Scientist: The target is a 2'-5' RNA ligase superfamily protein from Maricaulis.

Target sequence: MPAETLLALVCPEFALADYQQIQIWRREHDGVLADRVLPHITLVSPVSGWKPGDFTREIHARLAGQQPFDIVLDKAVSHLDTEAEAAMEWLVPTIGREALSALQDQLHAGALSAERPAGPSGIPHLTIGRGAEPAVSKARVAEINEAGLSIHCRASAVQIIRYKGDRVKLLERVPLGRER

Starting binder: MTEKEIEEESEKLAKKIKKLSDKERKKILKEAMEAQRNGEMTKTIEVDGEKFELPVALLLNLLINPKR

Predicted structure:
Amino acid sequence: MPAETLLALVCPEFALADYQQIQIWRREHDGVLADRVLPHITLVSPVSGWKPGDFTREIHARLAGQQPFDIVLDKAVSHLDTEAEAAMEWLVPTIGREALSALQDQLHAGALSAERPAGPSGIPHLTIGRGAEPAVSKARVAEINEAGLSIHCRASAVQIIRYKGDRVKLLERVPLGRER
Amino acid sequence: MTEKEIEEESEKLAKKIKKLSDKERKKILKEAMEAQRNGEMTKTIEVDGEKFELPVALLLNLLINPKR
């Protein structure tokens, strides 16, 4: 049977023009994923060995009281995976960065604490590409930054996702801002 | 849906989308953007009496960034 992983994402609300630009980058540089998963910021990286019901209950518990917040993605960075000798291109926020980091921390504060990736994970980000040579990646992000980047969006829900092989399924959309 | 099924549906839909009027395209685009705002991962649409169930991301890419 295909391996199964669970994860939690924010799929921010974008204006159409910003969504279109992000998807142009993703289709060019992030391959088939751009046609399967909406542009997103990962909150809980894929975990194995969890029952979907247990994972969903944990996410709900950690989200209690979380309010929606604004995000401005305003810098592109090249993130090098030195072991793979390949790079990723990330859009990163100023406004909303601390809120996203705090949300990531809160989601891992309970039963998911052992699932938190080792070492610093860096800043919250939206990936627009992967697999490029480092010099190519650096040139891409430099071009984006030179042209100016300021994408306003909003985090209003957390999406709980199941990967099974190459298939993606939304298990639940958890709106932010609900009272208990 | 398997990856092969998604590819087949996508190619068929892409051909039909190229023939849509601007009004029809804008209506479908508005529905797909609403699905994006709601974080939906798949959506069913109907074109020429035929239903297509596709990832929202793919549907939007076909509507706003056609390859040709």

Colleague: Every structure and outcome here is a computed prediction, with no assay behind it.

Scientist: What does p.Ile64Ala do to the binder?

Colleague: Computed binding goes down. Ile64, in the binder's third helix, rests against target Tyr19 and Gln20, and its backbone hydrogen-bonds to Gln20. Alanine yields no reliable pose, perhaps because a methyl group covers too little of that surface. The start remains the running best.

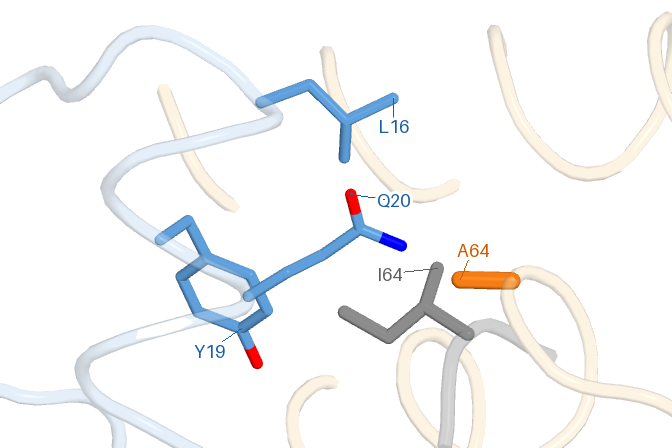
Binder p.Ile64Ala beside target Leu16, Tyr19 and Gln20, with the old side chain gray, the new one orange and target residues blue. These views use one predicted model apiece and draw its polar contacts as dashes; the text follows the consensus of the predictions, so the two can differ.

Scientist: What about p.Glu9Gln + p.Ile64Leu?

Colleague: Predicted binding is much stronger, making this the running best. Leu64 keeps target Tyr19 and Gln20 and also reaches Leu16, while binder Val56 gains contact with target Leu38. Binder position 9 makes no lasting contact before or after. Leucine's differently branched shape may fit better, but the substitutions aren't tested separately.

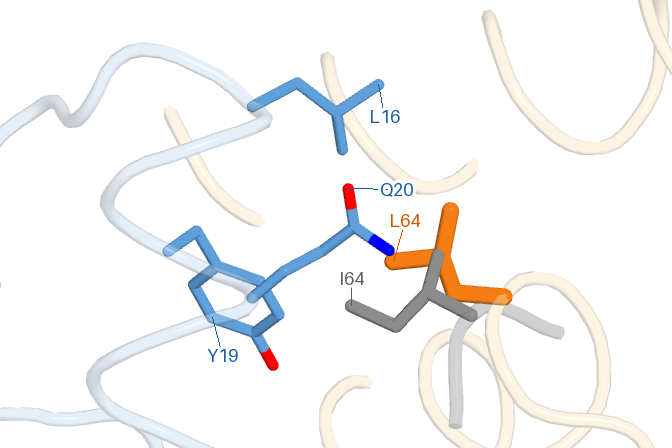
Binder p.Ile64Leu with target Leu16, Tyr19 and Gln20.

Scientist: And p.Gly39Tyr + p.Leu64Phe on top of that?

Colleague: Computed binding drops sharply, so both are discarded. Binder Gly39 sits in a loop that grazes target Cys11, Gln159 and Arg173, among others, while Leu64 already lies snugly against its partners. Either new ring might crowd its site, but there is no trustworthy pose to check.

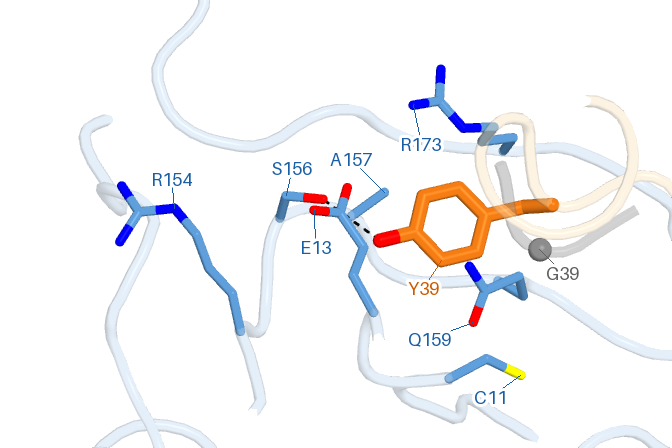
Binder p.Gly39Tyr near target Cys11, Glu13, Gln159 and Arg173.

Scientist: How does p.Glu3Met fare?

Colleague: Predicted binding is far weaker. Glu3, in the binder's first helix, forms a salt bridge with target Arg36, though it also lies near the like-charged Asp166. Methionine touches both but cannot pair charges. The bridge seems worth more than any relief from repulsion, and Glu3 stays.

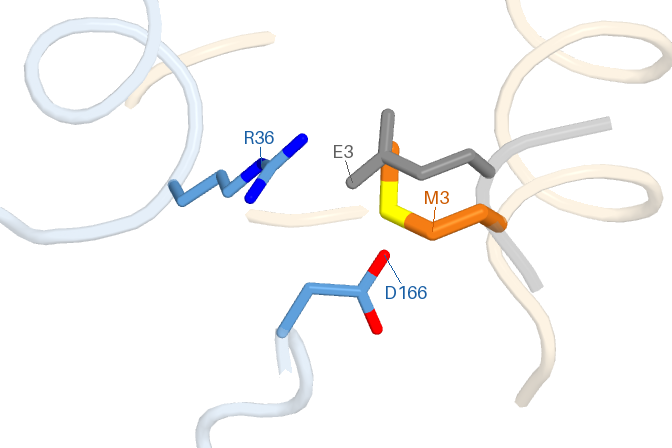
Binder p.Glu3Met with target Arg36 and Asp166.

Scientist: What happens with p.Val56Met?

Colleague: Computed binding falls steeply. Methionine in the third helix meets target Leu38 just as valine does, and binder Ala57 joins in, so the contacts don't explain the loss. Valine is kept.

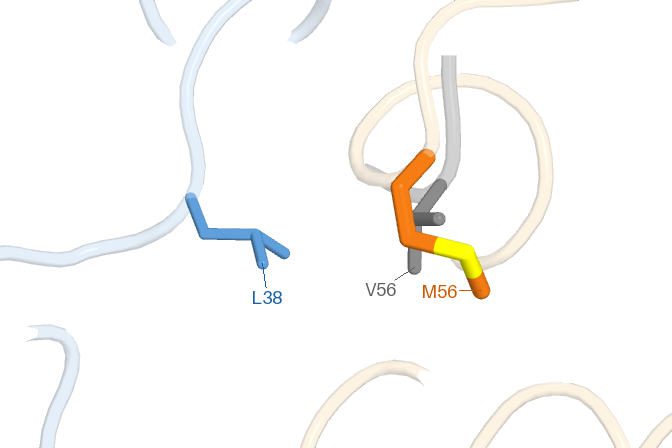
Binder p.Val56Met with target Leu38.

Scientist: And p.Val56Glu?

Colleague: Predicted binding is again much weaker. Glutamate only brushes target Leu38, a poor partner for a charge, and new contacts elsewhere don't compensate. Since methionine also loses, this position probably wants compactness as well as hydrophobicity. The running best stands.

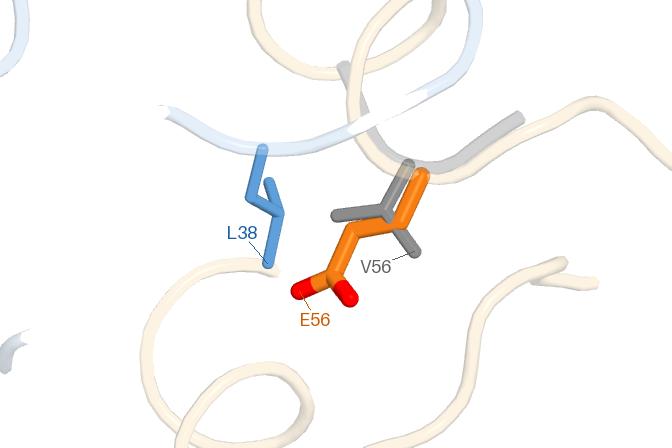
Binder p.Val56Glu with target Leu38.

Scientist: What does the step to p.Gln36Leu bring?

Colleague: Weaker predicted binding. Gln36, in the binder's second helix, lies against target Tyr19 and Leu38 and hydrogen-bonds to the backbone of Pro12. Leucine preserves the packing but cannot make that bond, which is the likely cost. Glutamine stays.

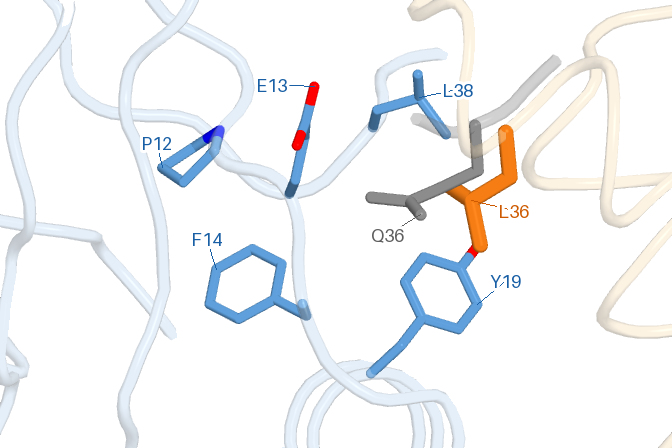
Binder p.Gln36Leu with target Pro12, Tyr19 and Leu38.

Scientist: How about p.Met33Lys, in the same helix?

Colleague: Computed binding goes down a long way. Lysine still touches target Leu16, but probably suffers for bringing a charge to that nonpolar spot. Binder Glu5 gains a salt bridge to target Arg167, while binder Ile6 loses target Arg36. Methionine is retained.

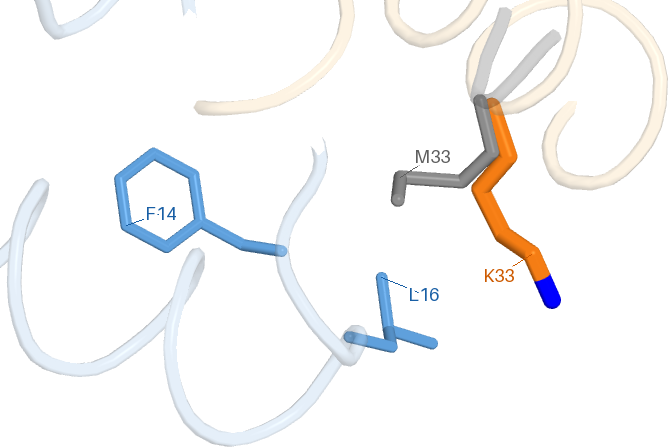
Binder p.Met33Lys with target Phe14 and Leu16.

Scientist: What comes of p.Ile6Glu + p.Leu58Lys?

Colleague: Predicted binding is weaker, and neither is kept. Binder position 6 trades packing on target Arg36 for a salt bridge to Arg167. Lys58, in the third helix, still rests on target Asp35 and adds a salt bridge and a backbone hydrogen bond there. Extra charge pairs need not pay, perhaps because charged groups must shed water to form them.

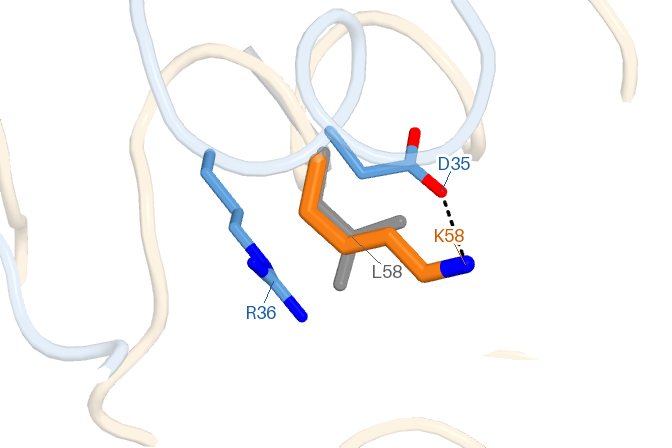
Binder p.Leu58Lys with target Asp35 and Arg36.

Scientist: And p.Leu58Tyr alone?

Colleague: Computed binding declines sharply, so leucine stays. Tyrosine also lies against target Asp35, with a backbone hydrogen bond to it. The ring may be too bulky, though the contacts reveal no clear cause.

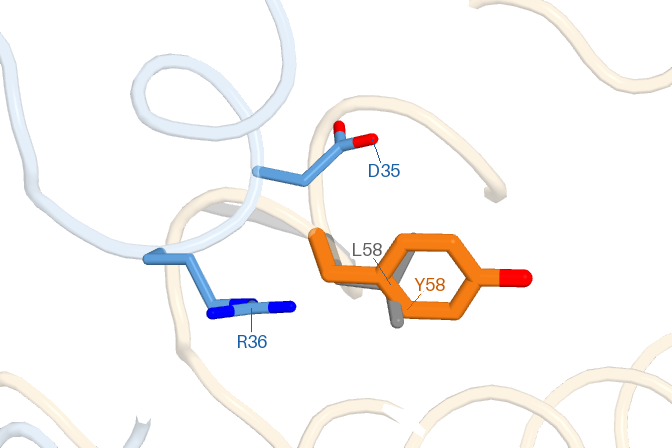
Binder p.Leu58Tyr with target Asp35 and Arg36.

Scientist: What about p.Met1Ile + p.Glu3Gln?

Colleague: Predicted binding is far weaker, and both are dropped. The binder's first residue only skims the target near Arg167 either way. Gln3 replaces the salt bridge to target Arg36 with a hydrogen bond. Alongside the methionine result at position 3, that suggests the negative charge matters, although Ile1 could contribute.

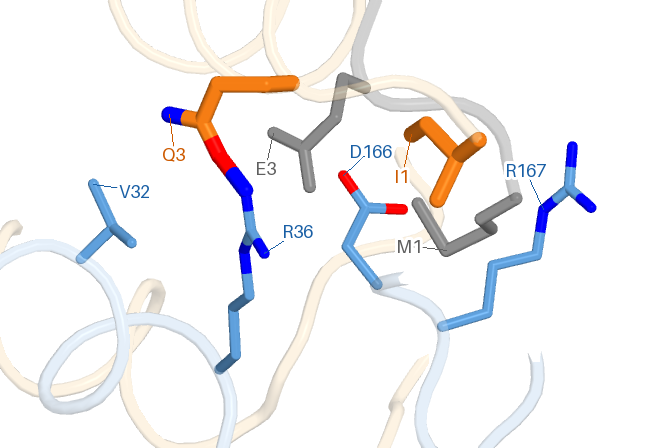
Binder p.Met1Ile + p.Glu3Gln with target Arg36, Asp166 and Arg167.

Scientist: What does p.Asn65Phe do?

Colleague: Computed binding goes up, giving a new running best. Asn65, in the binder's tail, hardly reaches target Gln20 and Arg27. Phenylalanine lies across both, plus Gln23 and Ile24, probably covering the isoleucine and the nonpolar stems of its polar neighbors. Binder Asn61 also gains hydrogen bonds to target Gln23 and the Ala34 backbone.

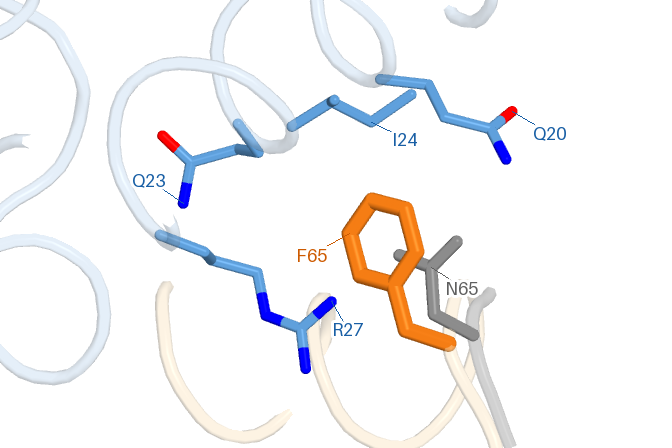
Binder p.Asn65Phe with target Gln20, Gln23, Ile24 and Arg27.

Scientist: And p.Ala32Leu + p.Asn38Trp?

Colleague: Predicted binding is stronger, so the pair joins the running best. Both sit in the binder's second helix, where position 32 has no persistent target contact either way. Trp38 keeps asparagine's backbone hydrogen bond to target Arg173, adds one to Gln159 and packs against Arg173. Aromatic rings suit arginine's flat, charged end, but Leu32 might also help by steadying the helix.

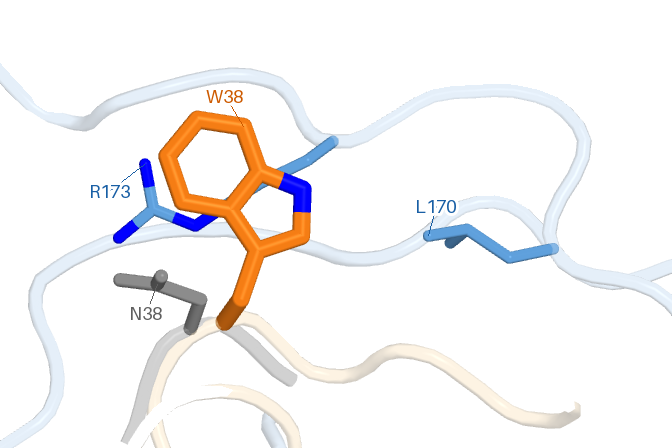
Binder p.Asn38Trp with target Leu170 and Arg173.

Scientist: How does p.Glu3His + p.Ala57Leu compare?

Colleague: Computed binding goes down heavily, and neither is carried forward. His3 loses the salt bridge and any stable target contact. In the third helix, Ala57 touches target Asp35 and Leu38, and leucine extends to Arg36 and Val37 too. The binder shifts, its Ile6 leaving target Arg36 and its Gln36 leaving target Pro12 and Tyr19. Crowding, the missing charge or both could be responsible.

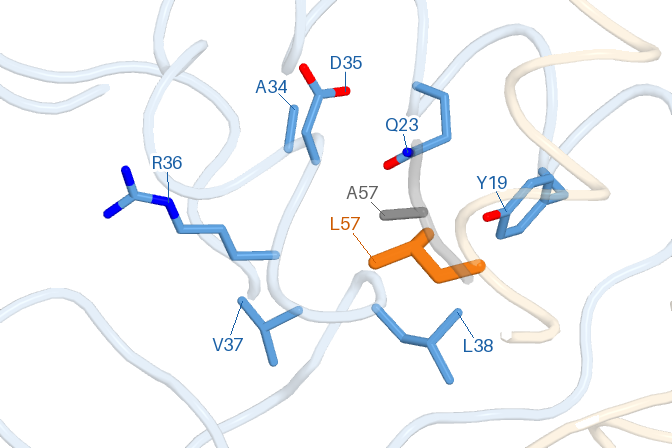
Binder p.Ala57Leu with target Asp35, Arg36, Val37 and Leu38.

Scientist: What about p.Trp38Phe + p.Leu58Gln?

Colleague: Predicted binding is essentially unchanged, so the running best holds. Phe38 retains tryptophan's contacts and adds target Leu170. Gln58 keeps its hold on target Asp35 and hydrogen-bonds to Arg36, while binder Met41 loses target Val37. Both substitutions look tolerated, unless their effects cancel.

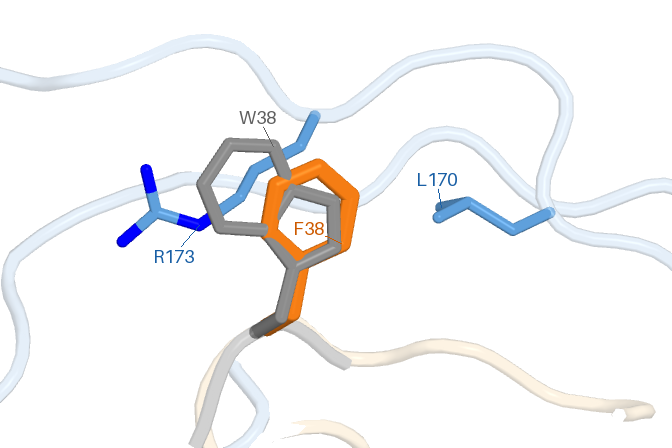
Binder p.Trp38Phe with target Leu170 and Arg173.

Scientist: And p.Ala57Phe + p.Phe65Tyr?

Colleague: Much weaker predicted binding, with no dependable pose, so both are set aside. Position 65 gains just a hydroxyl, whereas position 57 acquires a whole ring where alanine already touches target Asp35 and Leu38. I suspect crowding there, as with leucine, but neither substitution at 57 appears alone.

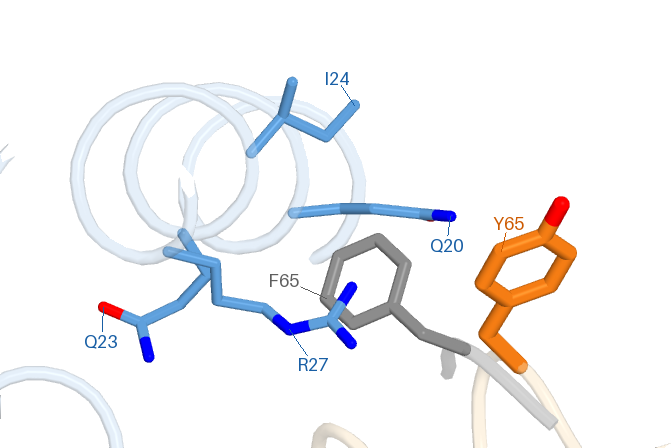
Binder p.Phe65Tyr overlaid on the earlier design's pose, with target Gln20, Gln23, Ile24 and Arg27.

Scientist: What does p.Ile6Met + p.Glu40Ala give?

Colleague: Computed binding stays about level. Met6 rests on target Arg36 as isoleucine does, and binder loop position 40 remains marginal, just skirting target Leu38. A few contacts appear elsewhere without evident benefit, and the pair isn't adopted.

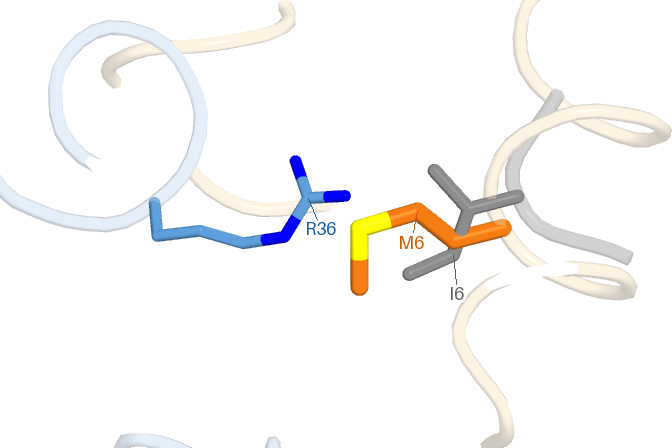
Binder p.Ile6Met with target Arg36.

Scientist: Which design comes out best overall?

Colleague: The one carrying p.Glu9Gln + p.Ala32Leu + p.Asn38Trp + p.Ile64Leu + p.Asn65Phe. Its predicted binding is far stronger than the start's, and its interface is confidently modelled.

Final binder: MTEKEIEEQSEKLAKKIKKLSDKERKKILKELMEAQRWGEMTKTIEVDGEKFELPVALLLNLLLFPKR

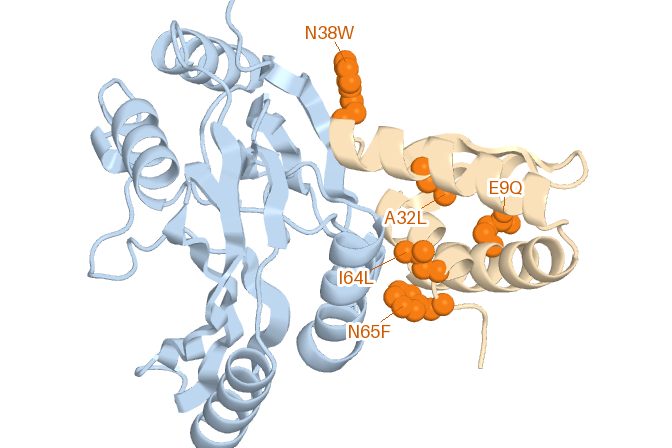
The final complex, with the target pale blue, the binder pale orange and side chains that differ from the start as orange spheres.

Scientist: So what does this target want from a binder?

Colleague: The predictions favor nonpolar cover along the target helix from Leu16 to Arg27, supplied by binder Met33, Leu60, Leu64 and Phe65. Near target Leu38, they favor compact side chains, namely binder Val56 and probably Ala57. An aromatic at binder position 38 appears to suit target Arg173, while binder Met41 covers the strands around target Ile161 and Leu170.

The polar anchors to preserve are binder Glu3 with target Arg36 and binder Gln36 with the target's Pro12 backbone. Binder Leu58 and Asn61 hold target Asp35. The predictions disfavor neutralizing binder position 3, putting charge at 33 or 56, shrinking 64 to alanine, lengthening 56 or placing tyrosine at 58. Bulk at 39 and 57 is also suspect, though seen only in paired substitutions.